# Side-chain swaps in a nanobody against 6-carboxy-5,6,7,8-tetrahydropterin synthase

The target is 6-carboxy-5,6,7,8-tetrahydropterin synthase from Gemmatimonadota.

Target sequence: MAVSKEYLSFSAAHFITLAGHQCESLHGHNYRVGVTVAGGVDPECAFVVDFAVLKKILRPYVQAVDHRVILPTENPKLVLREEGDRLVVDYLSKERFVFPRSNCALLPITNTTAEMIAEYLAHRVREDLVKEGLSHLDELEIEIEESAGQSGYYRLRI

Starting nanobody, numbered sequentially along the chain: QVQLQESGGGLVQAGGSLRLSCTASGRTFLIESMGWFRQAPGKEREFVATVTWFGRRTDYADSVKGRFTISRDNAKNTVYLQMNSLKPEDTAVYYCAASKQAGVKGENWYDYWGQGTQVTVSS

Computed backbone of the complex, before any changes:
Amino acid sequence: MAVSKEYLSFSAAHFITLAGHQCESLHGHNYRVGVTVAGGVDPECAFVVDFAVLKKILRPYVQAVDHRVILPTENPKLVLREEGDRLVVDYLSKERFVFPRSNCALLPITNTTAEMIAEYLAHRVREDLVKEGLSHLDELEIEIEESAGQSGYYRLRI
Amino acid sequence: QVQLQESGGGLVQAGGSLRLSCTASGRTFLIESMGWFRQAPGKEREFVATVTWFGRRTDYADSVKGRFTISRDNAKNTVYLQMNSLKPEDTAVYYCAASKQAGVKGENWYDYWGQGTQVTVSS
């Protein structure tokens, strides 16, 4: 089994809801996104998948969150209320944040942990790899690095 | 960058059914939600229904809950609105819309719009 790997980066703000009645203050990271694809090697080209293809697939998802506040639409402790050009975030029925609509990236995840963001990207990237007709691929792994040595991972079969 | 094309509108009797379709083309991988809005003469455009990428989340306006069903075929980049038990007050131009944001209902969140298709429900 051989591997192709690619990296991109983005900057974003987020917060995590914690156990009980705790919710983080808003903060941000300079994230690095790693994509690793494993499978058979193309006998003519001697690589698993062209790095240009990986970048083309990954870049739009990275751009969608870059310079945004990432918000989880599936968090049971949060209510995201749409108010004109604003998004109001209630935490346990109390107003916690208010953001301009244009600053938000709403993802269908339960919490904005590195692992959950990695899972989201893995599903989107897998679907796009299948659409590109890359049937020799076996596995996909997404790494989301928040800071040096602090990463979340998600791995799935293609 | 995304083009939306509606189809399936028309004239139908009260109590009848109609199925609207909307196909997205272009840079469709940016889309997290697709949905339907409608505008009756002299009224503001209103939210009808929305569905997310894998269909994990659907939302409906109260006025259509139980009568309308939204669904999505990602392989065809198509969203459907099955409209049952139609009433004269459902008469409107129906617009397909797409958003880069998951799970949104307000029209200000929708980046791409179709030209609309007329649905007329007679008594």
């Amino acid at each position: 089994m051989a591997v192709s790997k690619e990296y991109l980066s983005f900057s974003a703000a987020h917060f995590i809801t914690l156990a009980g009645h705790q919710c983080e203050s808003l903060h941000g990271h300079n994230y690095r996104v790693g994509v690793t694809v494993a499978g058979g090697v193309d006998p003519e080209c001697a690589f698993v998948v062209d790095f240009a293809v990986l970048k083309k697939i990954l870049r739009p998802y990275v751009q969608a969150v870059d310079h945004r506040v990432i918000l989880p639409t599936e968090n049971p402790k949060l209510v995201l209320r749409e108010e004109g050009d604003r998004l109001v975030v209630d935490y346990l029925s109390k107003e916690r944040f208010v953001f301009p609509r244009s600053n938000c990236a709403l993802l269908p995840i339960t919490n904005t942990t590195a692992e959950m963001i990695a899972e989201y990207l893995a599903h989107r990237v897998r679907e796009d790899l299948v659409k590109e007709g890359l049937s020799h691929l076996d596995e996909l792994e997404i790494e989301i690095e928040e800071s040096a040595g602090q990463s979340g991972y998600y791995r799935l079969r293609i | 960058q995304v083009q939306l094309q509606e189809s399936g509108g028309g004239l139908v009797q009260a109590g009848g059914s109609l199925r609207l379709s909307c196909t997205a083309s272009g840079r469709t991988f940016l889309i997290e939600s697709m949905g339907w809005f409608r505008q009756a003469p002299g009224k503001e455009r209103e939210f009808v229904a929305t569905v997310t990428w894998f269909g994990r989340r659907t939302d409906y306006a109260d006025s259509v809950k139980g009568r309308f069903t939204i669904s999505r075929d990602n392989a065809k980049n198509t969203v459907y609105l099955q409209m049952n038990s139609l009433k004269p007050e459902d008469t409107a131009v129906y617009y397909c819309a797409a958003s880069k944001q998951a799970g949104v209902k307000g029209e200000n969140w929708y980046d791409y719009w179709g030209q609309g298709t007329q649905v007329t429900v007679s008594s």

Every structure and effect described here is a computed prediction, and none has been measured.

Trial 1. The binder's Asn108, in CDR3, is swapped to Ser. The asparagine rests against target Arg101 and hydrogen-bonds to it through the backbone. The predicted effect is negative, so the starting design stands. Serine only grazes target Gly84 and Arg101, which suggests it is too short to keep this part of the loop seated.

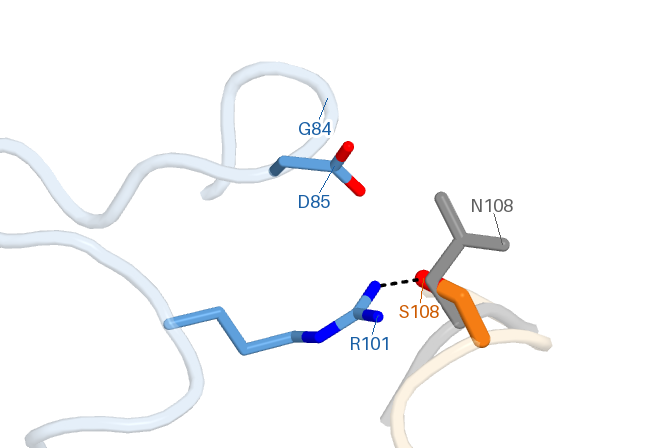
Asn108 to Ser beside target Gly84, Asp85 and Arg101, with the old side chain gray, the new one orange and target residues blue. These views use one predicted model apiece and draw its polar contacts as dashes; some don't hold up in repeat predictions, and the text doesn't count them.

Trial 2. Leu30 to Pro changes a CDR1 residue that just brushes target Pro60. The swap is predicted to improve binding and is carried forward. Proline nestles against target Pro60 and Tyr61, although binder Phe29 loses its backbone hydrogen bond to target Arg124. A compact nonpolar side chain probably fits this helix surface better than the longer leucine.

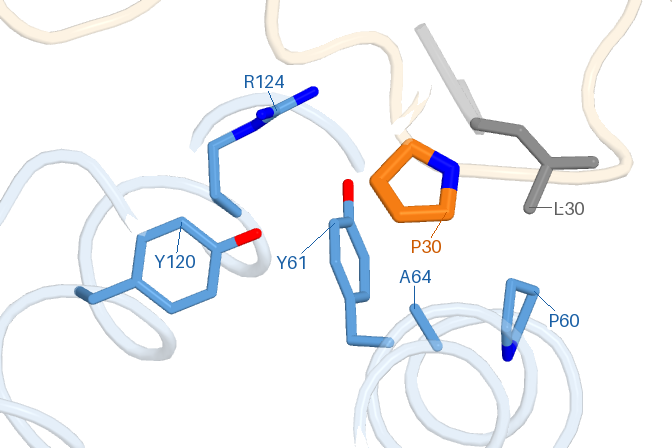
Leu30 to Pro, with target Pro60, Tyr61, Ala64, Tyr120 and Arg124.

Trial 3. Glu32 to Arg replaces a CDR1 residue that forms a salt bridge with target Arg124 and both lies against and hydrogen-bonds to target Tyr120. The predicted effect is strongly negative, and Glu32 stays. The variant cannot be placed reliably on the target. Reversing the charge likely turns attraction to Arg124 into repulsion.

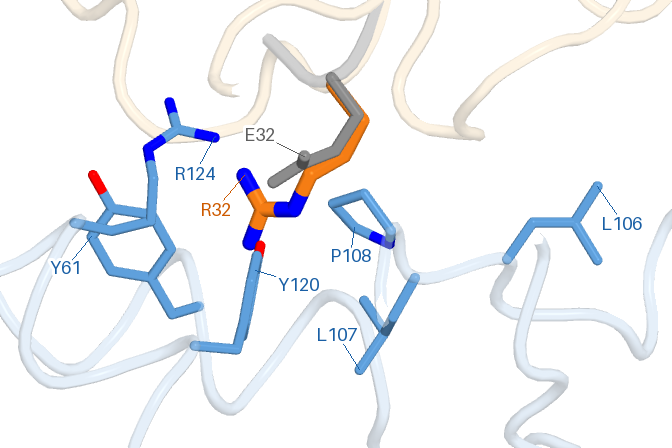
Glu32 to Arg, laid onto the earlier design's pose, with target residues including Tyr61, Tyr120 and Arg124.

Trial 4. In CDR3, Lys100 to Glu alters a residue in faint contact with target Leu106. Predicted binding is essentially unchanged, and the swap is not kept. Glutamate skims target Ala64 and Leu106, while binder Asn108 gains a hydrogen bond to target Asp85. With so little contact at this position, its charge seems to matter little.

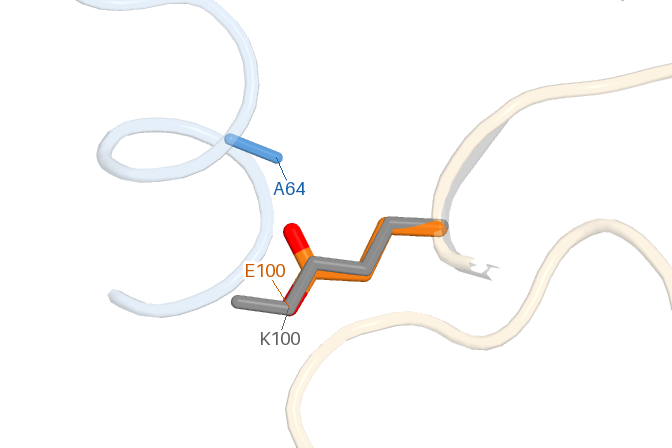
Lys100 to Glu beside target Ala64.

Trial 5. Ala102 to Pro also falls in CDR3. The alanine shares a backbone-to-backbone hydrogen bond with target Leu106 and sits against target Leu107 and Pro108. This swap is predicted to impair binding severely and is discarded. No dependable bound arrangement emerges. Proline lacks an amide hydrogen and restricts the backbone, either of which could prevent pairing with the target strand.

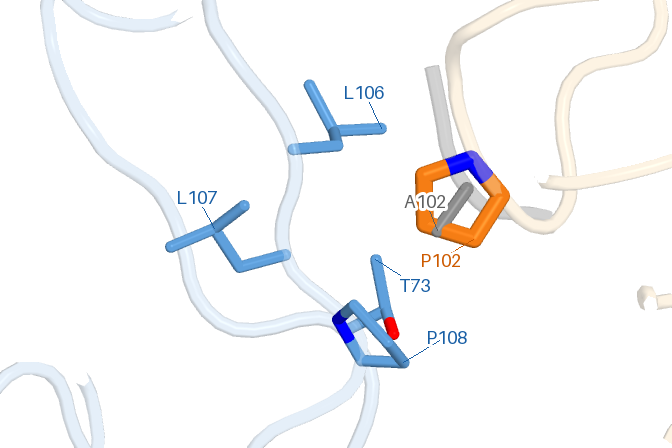
Ala102 to Pro, with target Thr73, Leu106, Leu107 and Pro108.

Trial 6. Val104 to Lys changes a CDR3 residue that lightly meets target Glu82 and Leu106. A large negative effect is predicted, so valine remains. The modelled complex is too uncertain to read, and valine's sparse contacts do not explain the loss. Possibly a long, charged side chain has no room here.

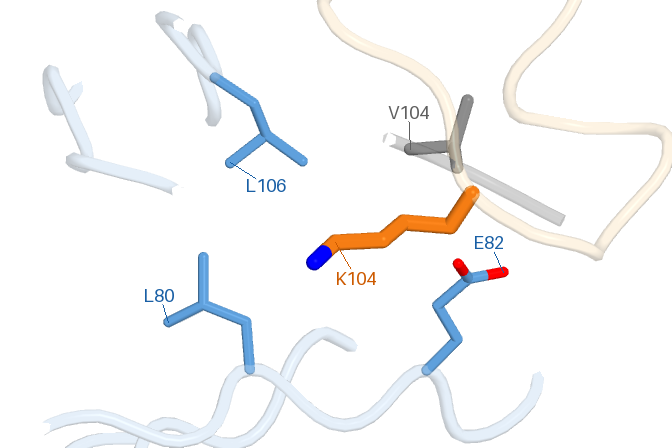
Val104 to Lys, laid onto the earlier design's pose, with target Leu80, Glu82 and Leu106.

Trial 7. Gln101 to Asn shortens a CDR3 side chain that hydrogen-bonds to the target backbone at Cys104 and Leu106 and leans on Leu106. The predicted effect is positive, and Asn101 joins Pro30 in the best design so far. Asparagine keeps both interactions with Leu106 but drops the bond to Cys104, while binder Phe54 trades contact with target His123 for Glu127. These contacts do not clearly explain the gain, though the shorter amide may let the loop sit more comfortably along the strand.

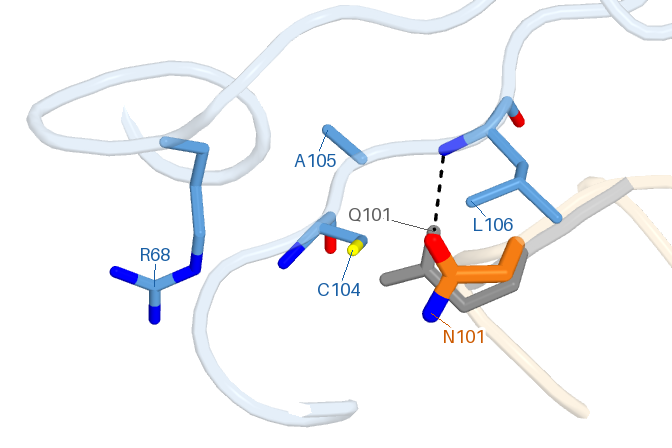
Gln101 to Asn, with target Arg68, Cys104, Ala105 and Leu106.

Trial 8. Trp109 to Asn replaces a CDR3 residue that hydrogen-bonds to target Glu82 and lies against target Glu82, Leu87, Arg101, Cys104 and Leu106. The swap is predicted to impair binding greatly and is dropped. Asparagine retains only the hydrogen bond and the Arg101 contact. Elsewhere, binder Ile31 and Trp53 gain contacts while binder Phe54 and Asn108 lose some. The likely cost is the broad nonpolar ring surface, which a small amide cannot supply.

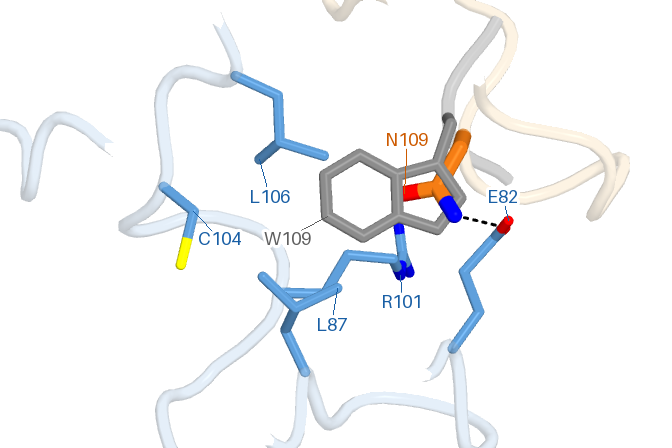
Trp109 to Asn, with target Glu82, Leu87, Arg101, Cys104 and Leu106.

Trial 9. Arg27 to Ile alters a CDR1 residue that only just reaches target Pro60 and Asp128. The predicted effect is neutral, and Arg27 stays. Isoleucine makes no lasting contact with the target, so this position appears peripheral.

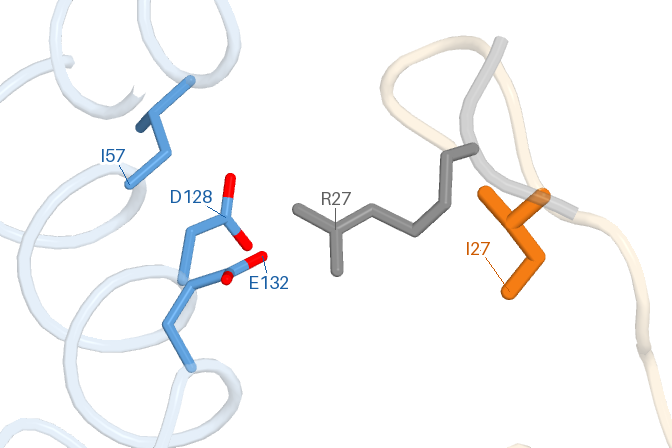
Arg27 to Ile, with target Ile57, Asp128 and Glu132.

Trial 10. Nearby in CDR1, the swap is Phe29 to Leu. In the best design so far, the phenylalanine makes only glancing contact with target Pro60. Predicted binding hardly moves, and Phe29 is retained. Leucine has no consistent partner on the target, but there was apparently little to lose.

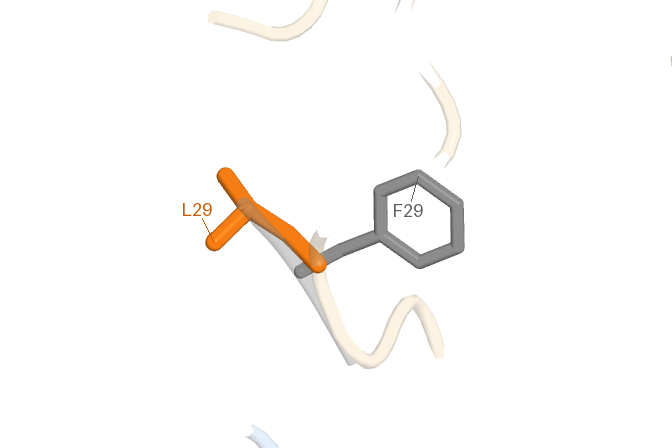
Phe29 to Leu, with no target residue close enough to be drawn.

Trial 11. Lys105 to Ile changes a CDR3 residue whose backbone hydrogen-bonds to target Glu82. No real change in binding is predicted, so lysine remains. Isoleucine makes the same bond, which presumably does not depend on the side chain.

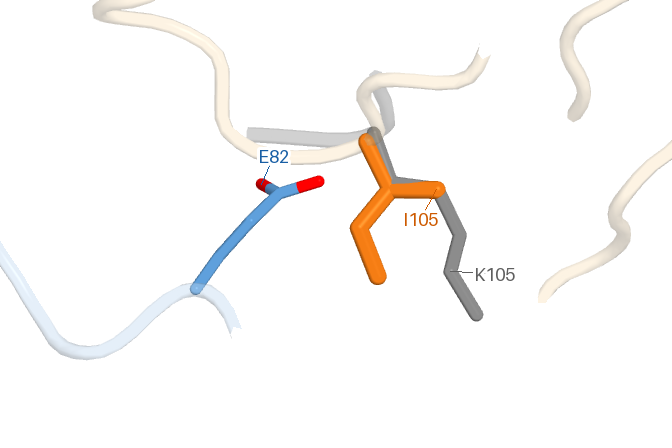
Lys105 to Ile beside target Glu82.

Trial 12. Pro30 to Val returns to CDR1, where the proline now rests on target Pro60, Tyr61 and Ala64. The predicted effect is neutral, and Pro30 is kept. Valine covers the same residues, while binder Ile31 and Trp53 gain contacts and binder Phe54 loses touch with target Glu127. This suggests that compact nonpolar shape matters more here than proline's rigidity.

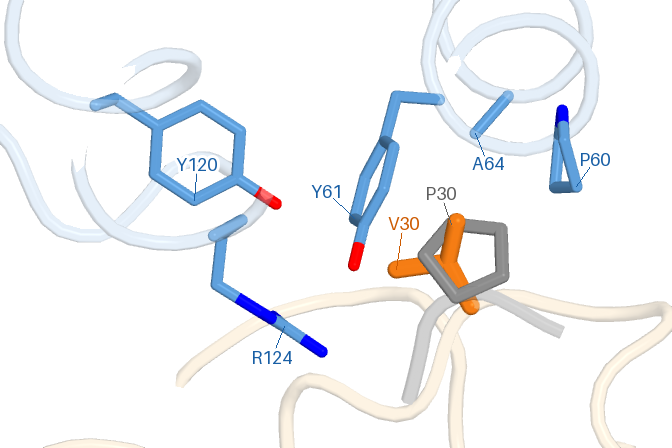
Pro30 to Val, with target Pro60, Tyr61, Ala64, Tyr120 and Arg124.

Trial 13. Trp53 to Tyr lies in CDR2. The tryptophan contacts target Arg124 and Glu127 in the starting design but has no stable partner in the best design so far. The swap is predicted to improve binding and is carried forward. Tyrosine settles against both residues and hydrogen-bonds to Glu127. In addition, the backbone of binder Ile31 bonds to Arg124, binder Phe54 meets target His123, and binder Asn108 bonds to the backbone of target Gly84. The smaller ring with its hydroxyl may suit this charged helix face and let neighboring residues seat.

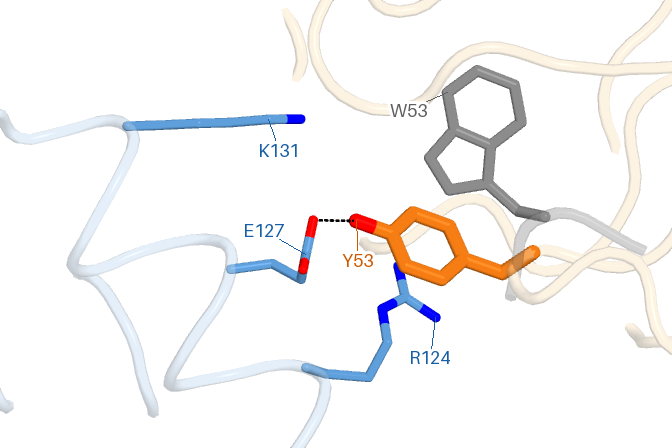
Trp53 to Tyr, with target Arg124, Glu127 and Lys131.

Trial 14. Lys105 to Phe revisits the CDR3 residue that holds target Glu82 by a backbone hydrogen bond. Predicted binding is about the same, and the swap is not adopted. Phenylalanine keeps the bond and also lies against Glu82. As with isoleucine, the backbone seems to do the useful work.

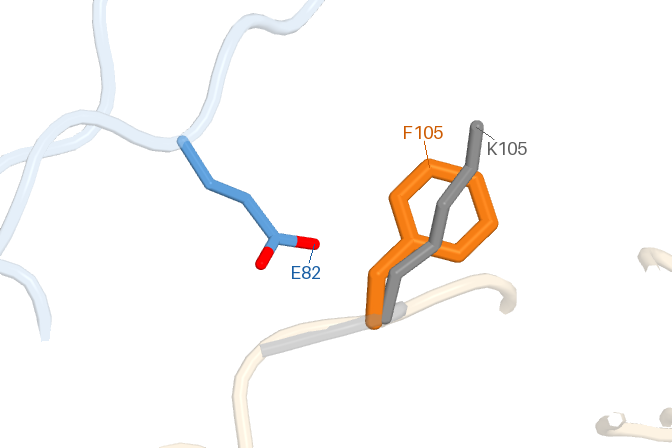
Lys105 to Phe beside target Glu82.

Trial 15. Trp109 to Tyr exchanges aromatic rings in CDR3, where the tryptophan spans target Glu82, Leu87, Arg101, Cys104 and Leu106. The predicted effect is negative, so Trp109 stays. Tyrosine meets Glu82 and Arg101 but, like asparagine, loses Leu87, Cys104 and Leu106. Reaching that nonpolar patch probably takes tryptophan's larger ring system.

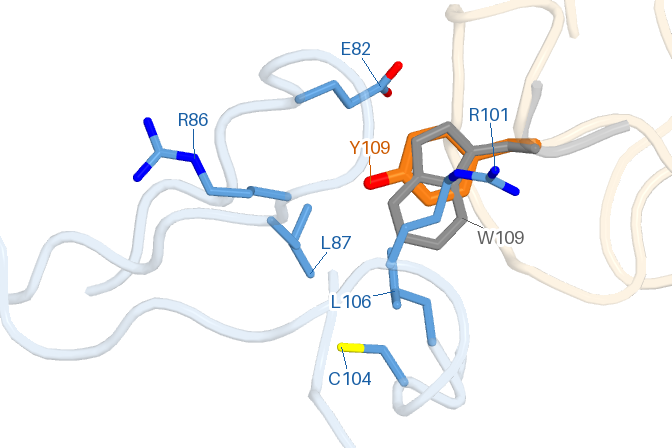
Trp109 to Tyr, with target Glu82, Arg86, Leu87, Arg101, Cys104 and Leu106.

The best design overall carries Leu30 to Pro, Trp53 to Tyr and Gln101 to Asn. It is predicted to bind far better than the starting nanobody, and its interface is modelled with confidence.

Final sequence: QVQLQESGGGLVQAGGSLRLSCTASGRTFPIESMGWFRQAPGKEREFVATVTYFGRRTDYADSVKGRFTISRDNAKNTVYLQMNSLKPEDTAVYYCAASKNAGVKGENWYDYWGQGTQVTVSS

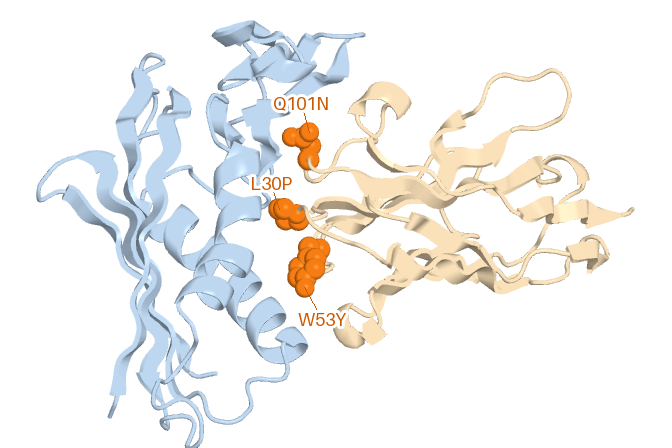
The whole final complex, with the target pale blue, the binder pale orange and the side chains that differ from the start as orange spheres.

Against this target, the predictions favor a CDR3 that pairs with the strand around target Leu106. That means a short amide at binder position 101, alanine with its backbone free to bond at 102, and tryptophan at 109 to cover the nonpolar patch. Binder Asn108 is preferred to serine beside target Arg101.

Along the target's helices, they favor a compact nonpolar residue such as proline or valine at binder position 30, glutamate at 32 facing target Arg124, and tyrosine at 53 reaching target Glu127. Binder positions 27, 29, 100 and 105 tolerate the swaps tried. The predictions argue against arginine at 32, proline at 102, lysine at 104 and smaller side chains at 109.